Changing a nanobody against a RelE/ParE family toxin

The target is a type II toxin-antitoxin system RelE/ParE family toxin from Burkholderiaceae: MIRVDFAETFVERLEAISKFILEQQDALSAPQRMDDLWEQIFRFRDLVMIHPQLGRPAEFLATQSIEGQTRLDKLKRLASEAGVPDFREYVLRSHVILYAHSETRAIVISIRHQRELGYAPPGD

The starting nanobody, numbered sequentially rather than by an antibody scheme: QVQLQESGGGLVQPGGSLTLSCAASGYINSIFNIGWFRQAPGKENEGVAAINTILNRTTYADSVKGRFTISRDNAKDTVYLRMNSLKPEDTAIYYCASNKRYRWTASSPDYWGQGTQVTVSS

A model of the two together, with the target as the first chain:
Amino acid sequence: MIRVDFAETFVERLEAISKFILEQQDALSAPQRMDDLWEQIFRFRDLVMIHPQLGRPAEFLATQSIEGQTRLDKLKRLASEAGVPDFREYVLRSHVILYAHSETRAIVISIRHQRELGYAPPGD
Amino acid sequence: QVQLQESGGGLVQPGGSLTLSCAASGYINSIFNIGWFRQAPGKENEGVAAINTILNRTTYADSVKGRFTISRDNAKDTVYLRMNSLKPEDTAIYYCASNKRYRWTASSPDYWGQGTQVTVSS
């Protein structure tokens, strides 16, 4: 089994998703939808501890902006410095998890809704 | 489905230290949050410290920040509460508790231990 850590950027994105779910007009079901999402995240962590190549190779969206390319380059540099150069995505029911890994560890970087584009870079 | 067993309570002098342990068993892969509550005689149950097992984030009551540390031993499925600089006001029954919820609040635990007494007195 490998070490799995969750980056602060993942926590920030999950908090934003939580606020969105809790503020929807269907508020009576929101606590259960939140619990279900956490169940999926928990299950993902357990699986990736055994199978770090569980997800598909990440394909980052092309960007024409200098700012977007700079953010992507920073993310790749940070992952390489942390010894986790291989980026993958894992698809949940309605969300996608971005993680980076090696043979011995994984860092879970971000989470987005399936209809969102791109990922936020890790905090400084 | 989840069983929690506390240990490490006892009598200690003010300013002393004590470490509580909580051993989790049963369906432990579904524990999202685990932590400690305490209840002093005649008082309401108070959250003390908790850790989120997915994110490894900790929270503390203001009254214990800087004195208490919650930690987790993944190899043994054991959670610890290291209590330093103990005061008579820390005298209570300490309960380990866990949930399978996205939040940790006073009403959110699904499972409780039996409690262990901590007494701080001269």

Every structure and binding effect we discuss is computed, and none is measured.

Candidate 1. Introducing S30D, N33S and Y102W is predicted to lower binding sharply. In CDR3, the starting binder's Y102 rests against target P31, M34 and W38, with a backbone hydrogen bond to D35. In CDR1, S30 only grazes target F42, and N33 has no steady partner. The candidate finds no reliable pose, so we cannot single out a cause, and we keep the start.

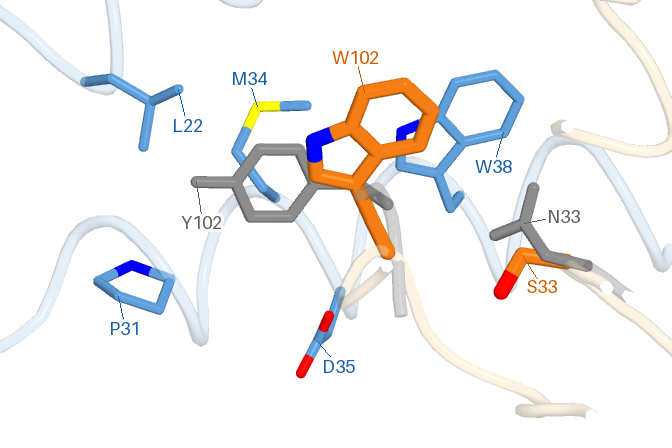
Y102W and N33S near target M34, D35 and W38, with old side chains gray, new ones orange and target residues blue. Here and below, any dashes link polar atoms that lie close in one sampled model; the text goes by what most predictions agree on, which may be fewer bonds.

Candidate 2. Swap in S30D, I31E and Y102W, and the binder ends up stronger in the prediction. The larger W102 ring keeps target M34, W38 and the D35 bond, and trades P31 for L22. Binder R101 gains a salt bridge to target D35, and R57 reaches V11. E31 merely brushes target F42, while D30 sits awkwardly near the like-charged D46. This becomes our working design, and the first failure now seems tied to having N33S or lacking I31E.

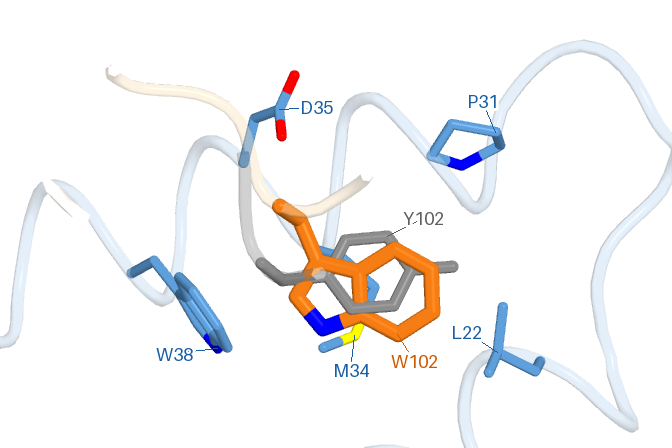
Y102W among target L22, P31, M34, D35 and W38.

Candidate 3. So here's the deal with N52D, R57Y and R101T: predicted binding is far worse, with no dependable pose. In the working design, N52 in CDR2 leans on target W38, while R57 and R101 pair with target E15 and D35. Removing both positive charges and adding a negative one plausibly suits this acidic surface poorly.

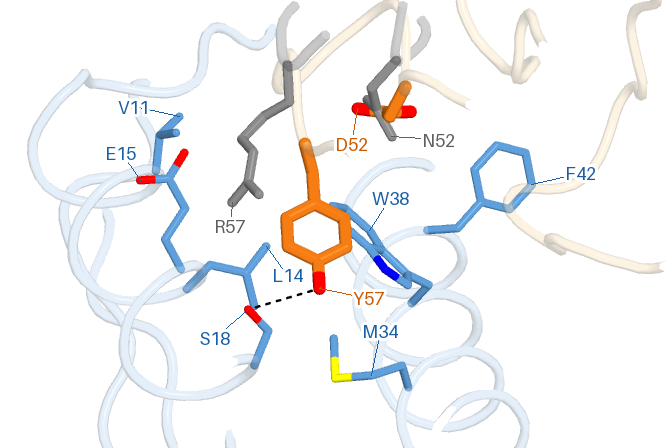
R57Y and N52D near target V11, E15 and W38.

Candidate 4. Per the model, N33S, N52R and S108N probably lower affinity a great deal, and the pose becomes uncertain. Of the original residues, only N52 has a steady partner, target W38. But N33S has now appeared in both this failure and the first, so that asparagine may help shape CDR1.

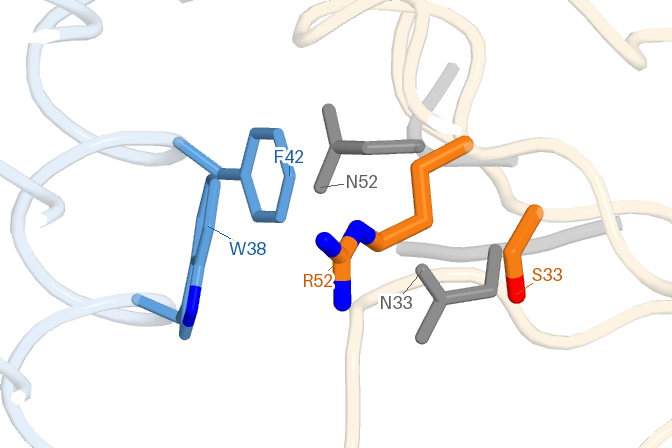
N52R and N33S beside target W38 and F42.

Candidate 5. For F32Y, N33L and L55V, the predicted consequence is a large loss, with no trustworthy pose. Binder F32 normally lies against target W38, E39 and F42, and L55 in CDR2 against F6, F10 and V11. Tyrosine adds a polar tip and valine shortens the reach, either of which could spoil that fit. Replacing N33 also remains a suspect.

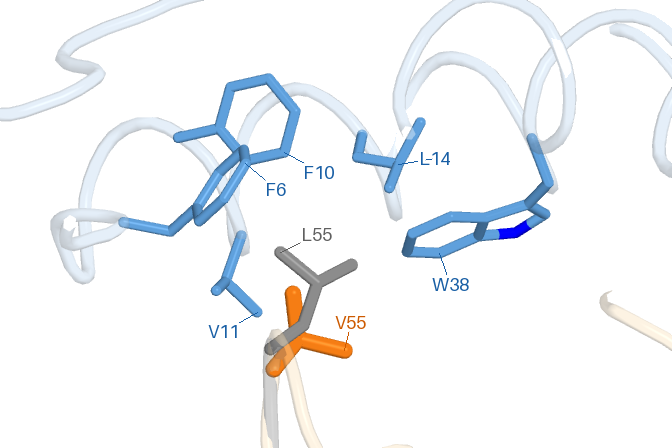
L55V facing target F6, F10, V11, L14 and W38.

Candidate 6. The T53L, L55D and R101T substitutions greatly reduce predicted affinity, and no clear pose emerges. Binder T53 hardly meets target F42, so the other positions look more telling. Aspartate would bring a charge into L55's hydrophobic site, which is generally costly, and threonine cannot replace R101's salt bridge to target D35.

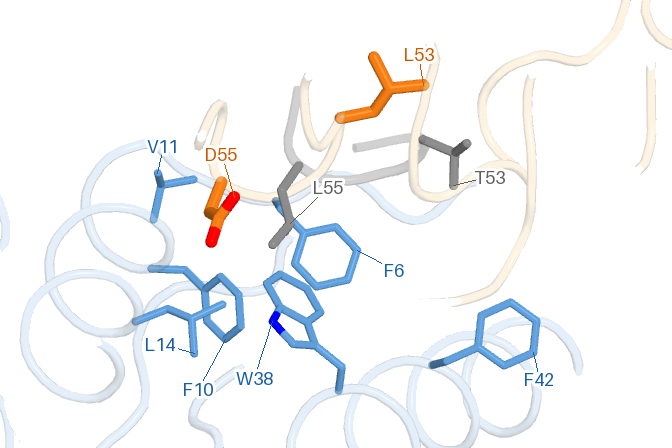
L55D and T53L near target F6, F10, V11 and F42.

Candidate 7. Introducing I54A, T58A and P109V is expected to raise binding. In CDR2, I54 touches target F6 and F42, whereas the smaller A54 touches F42 and R45. Binder N52 also reaches target F42, though L55 loses V11. Perhaps less bulk lets the loop settle closer. Positions 58 and 109 have no steady target contact before or after, but could act indirectly. We carry all three changes into the working design.

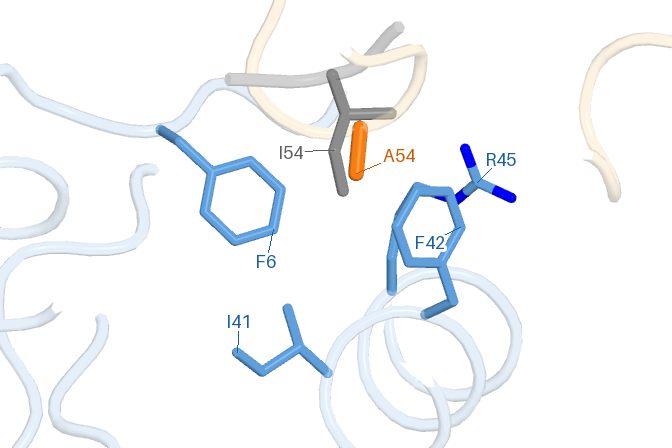
I54A beside target F6, I41, F42 and R45.

Candidate 8. Swap in E31M, F32K and R101K, and the modelled binder ends up much weaker. K32 forms a salt bridge with target E39 and keeps F42, but gives up W38. M31 has no steady partner, and binder N29 loses its backbone hydrogen bond to target R45. K101 no longer bridges to target D35, suggesting that arginine's reach and shape matter as well as its charge.

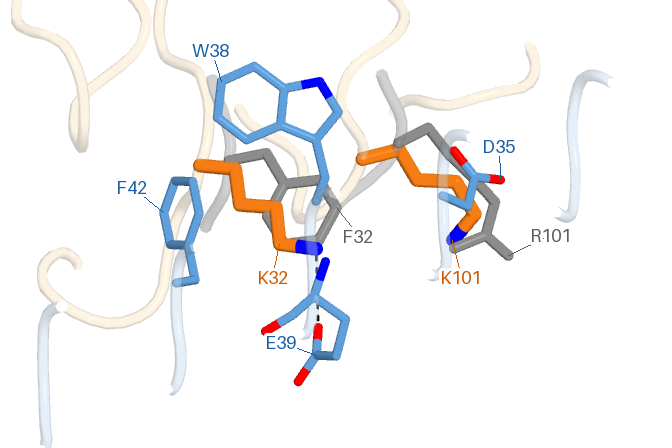
F32K and R101K near target D35, W38, E39 and F42.

Candidate 9. Here's the deal with N29D, N52I and R57Y: the model expects far worse binding and cannot place the binder reliably. In the working design, N29 bonds to target R45, N52 touches W38 and F42, and R57 pairs with E8 while lying against V11. Tyrosine could offer packing but no positive charge, a plausible weakness shared with candidate 3.

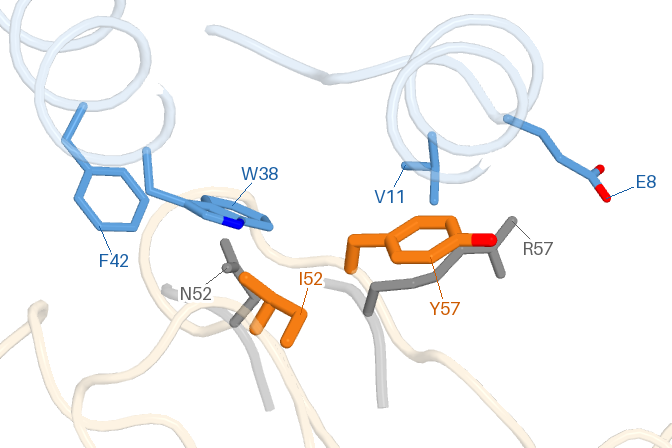
R57Y and N52I near target E8, V11, W38 and F42.

Candidate 10. Per the model, F32Y, A54G and L55A probably lower affinity substantially. The pose shifts, and Y32 retains none of F32's contacts. G54 only skims target F42 and R45, and A55 gives up leucine's packing on F6 and F10. The binder's links from N29 to target R45 and from R57 to E8 also go. New packing by binder E31 and W102 apparently cannot compensate.

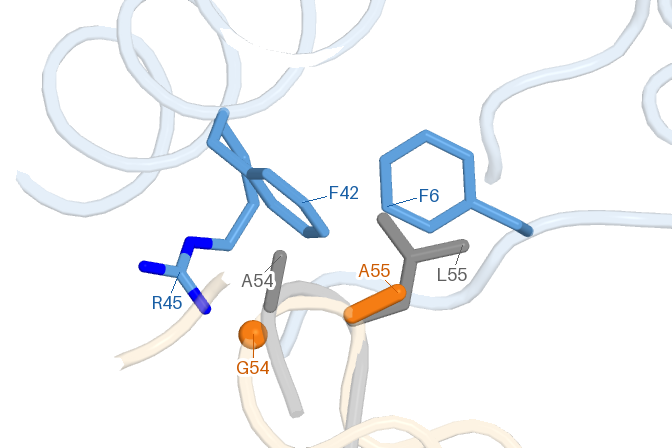
L55A and A54G near target F6, F42 and R45, with the old binder laid onto the new pose.

Candidate 11. With N29A, F32L and A54G, the computed result is a large loss of binding. Neither A29 nor L32 holds a steady target contact, G54 just brushes target F6, and binder R57 loses its bridge to E8. Notice that binder D30 and E31 both gain salt bridges to target R45. Favorable charge pairs alone evidently do not guarantee a better design.

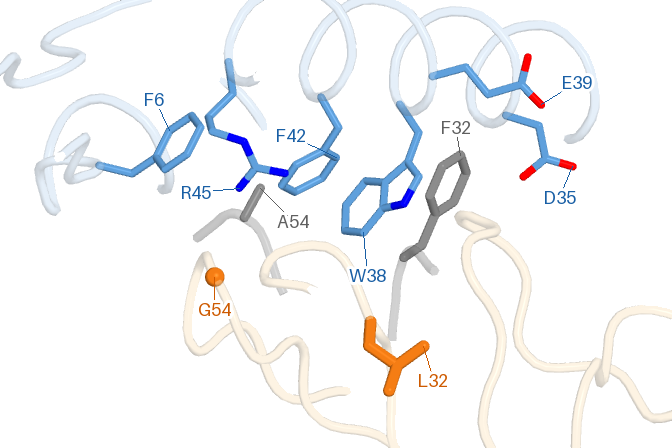
F32L and A54G near target F6, W38, E39, F42 and R45.

Candidate 12. The F32T, L55E and W102G substitutions sharply reduce predicted affinity, leaving no credible pose. Each CDR surrenders a large hydrophobic side chain. Glutamate is an unlikely partner for target F6 and F10, threonine lacks F32's ring, and glycine has nothing to lay against target L22, M34 and W38.

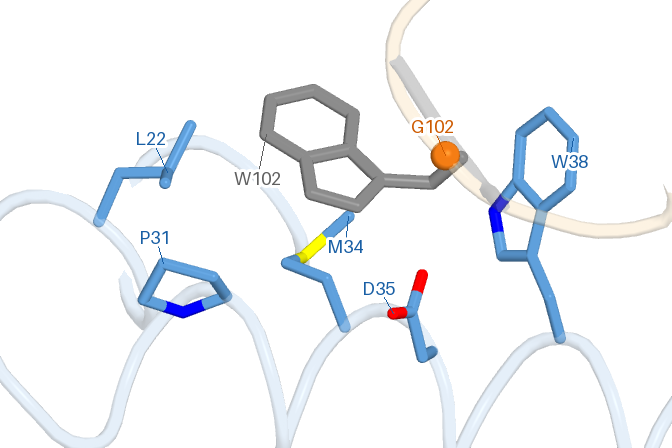
W102G near target L22, M34, D35 and W38, with the variant laid onto the earlier design's pose.

Candidate 13. Introducing F32I, T53S and L55V is predicted to lower binding severely, again without a settled pose. Binder T53 has been making a backbone hydrogen bond to target R45, which serine could in principle keep. The other changes stay hydrophobic, so shape may be what the target's aromatic patch demands at binder positions 32 and 55.

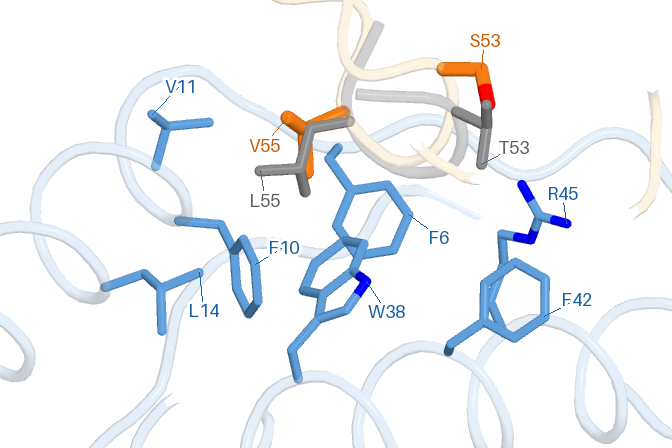
L55V and T53S near target F6, F10, F42 and R45.

Candidate 14. Swap in N29L, T53S and R101A, and we get a far weaker binder in the model. L29 keeps the backbone bond to target R45, but S53 loses its own. A101 cannot form a salt bridge with target D35, and binder R57 lets go of E8. Those lost polar links may explain the drop, although none is tested alone.

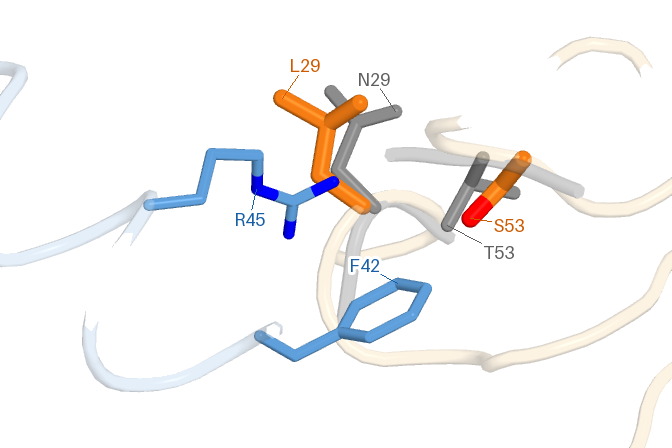
N29L and T53S beside target F42 and R45.

Candidate 15. So here's the deal with T53I, L55I and W102Y: predicted binding is worse, though the drop is more moderate. I55 still meets target F6 and F10, Y102 keeps tryptophan's partners, and binder N33 gains W38. I53 loses the backbone bond to target R45. With so much preserved, the contacts do not clearly explain the result.

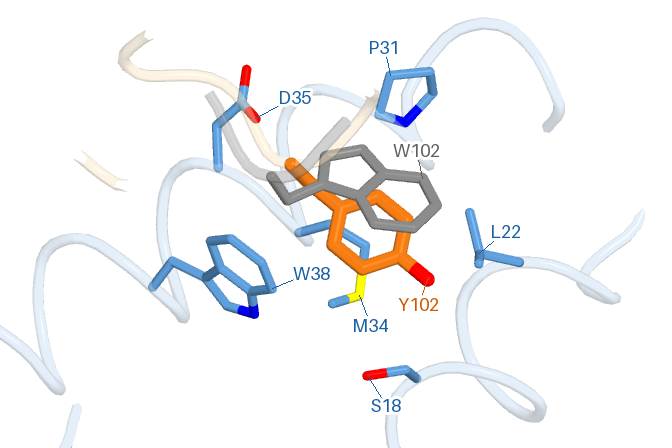
W102Y among target S18, L22, P31, M34, D35 and W38.

Candidate 16. Per the model, N52R, T53I and S108N probably boost affinity. R52 only grazes target W38, and I53 and N108 have no steady partners, but the pose shifts. Binder D30 leaves target D46 and pairs with R45, while E31 bridges to R43 and packs against F42. Binder N29 loses its bond to R45, and F32 loses W38. The gain may come from this repositioning. Each change has appeared in a losing candidate, so context matters. This is our new working design.

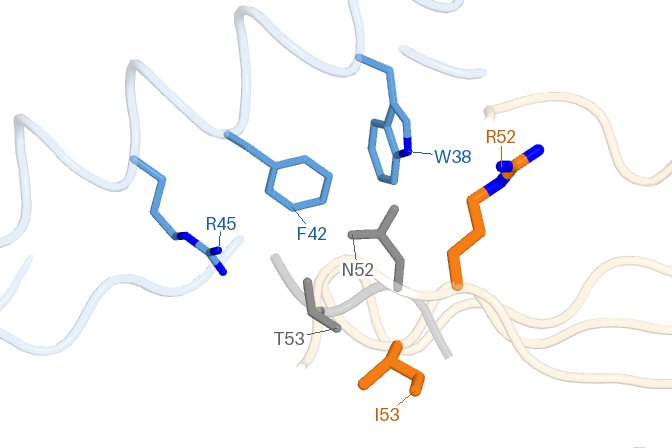
N52R and T53I near target W38, F42 and R45.

Candidate 17. For R57I, K100I and W102I, the predicted consequence is a steep loss, with no convincing pose. Binder K100 only brushes target W38, but R57 now pairs with both E8 and E15. W102 lies against target L14, S18, M34 and W38 and hydrogen bonds to S18. Isoleucine supplies neither arginine's charge nor tryptophan's broad ring and donor, which likely matters here.

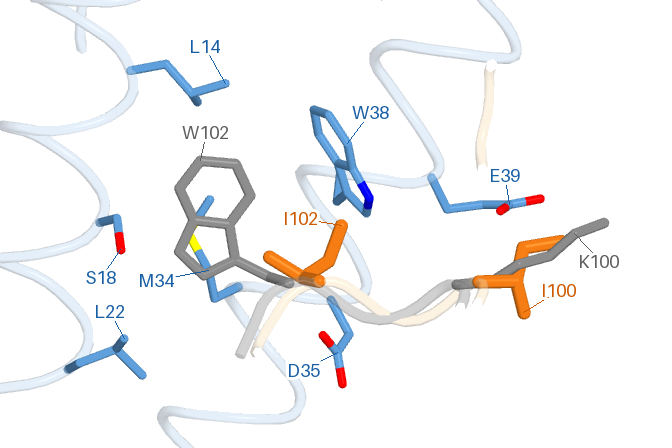
W102I and K100I near target L14, S18, M34 and W38, with the variant laid onto the earlier design's pose.

Candidate 18. The E31Y, R57Y and W102Q substitutions greatly reduce computed affinity, and the pose is unresolved. Replacing E31 removes a negative charge near target E39 and D46, but also its bridges to R43 and R45. Y57 cannot form salt bridges, and glutamine lacks W102's aromatic surface. Any of these losses could contribute.

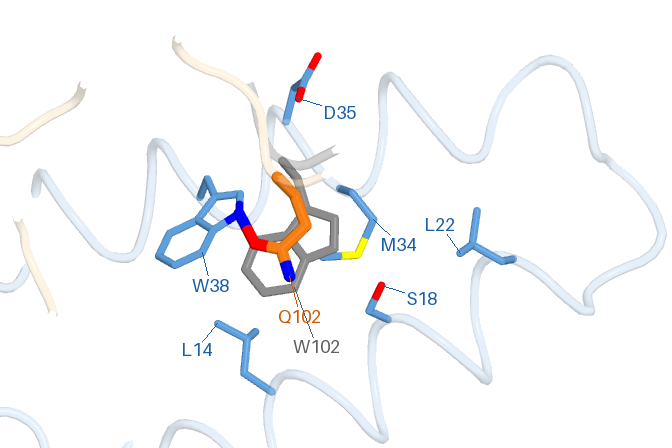
W102Q among target L14, S18, L22, M34, D35 and W38.

The best design overall is candidate 16, carrying S30D, I31E, N52R, T53I, I54A, T58A, Y102W, S108N and P109V. It is predicted to bind far better than the start, with a confidently modelled interface.

Its sequence is: QVQLQESGGGLVQPGGSLTLSCAASGYINDEFNIGWFRQAPGKENEGVAAIRIALNRATYADSVKGRFTISRDNAKDTVYLRMNSLKPEDTAIYYCASNKRWRWTASNVDYWGQGTQVTVSS

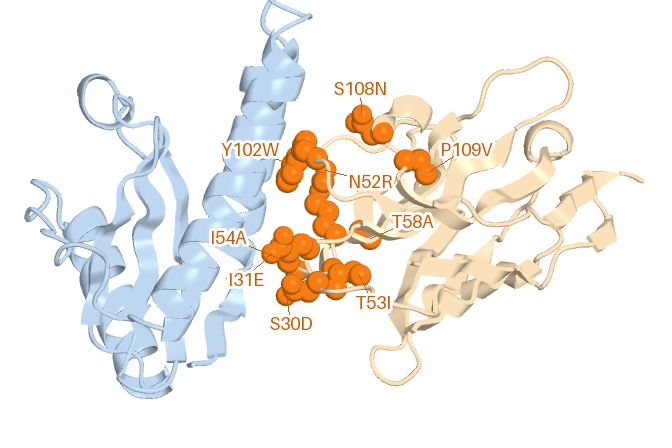
The final complex, with the target pale blue, the binder pale orange and side chains that differ from the start as orange spheres.

So what does this target want? The predictions favor hydrophobic packing on its largely helical face. That means leucine at binder position 55 against target F6, F10, V11 and W38, a small alanine at 54 against F42, and tryptophan at 102 against L14, S18, M34 and W38, with a backbone bond to D35. Binder R103 extends the contact to target L22 and P31.

Around that core, they favor complementary charges: binder R57 toward target E8 and E15, and acidic residues at 30 and 31 toward the target's R43 and R45 patch. Arginine is also preferred at binder 101, although it finishes packed against target D35 without a salt bridge.

The predictions discourage shrinking or charging L55, losing the ring at 102, removing either R57 or R101, and putting glycine at 54. Every candidate replacing binder F32 or N33 also fares badly, though neither is among the final design's main contacts. Since the changes always come in groups, these are inferred preferences that still need testing one at a time.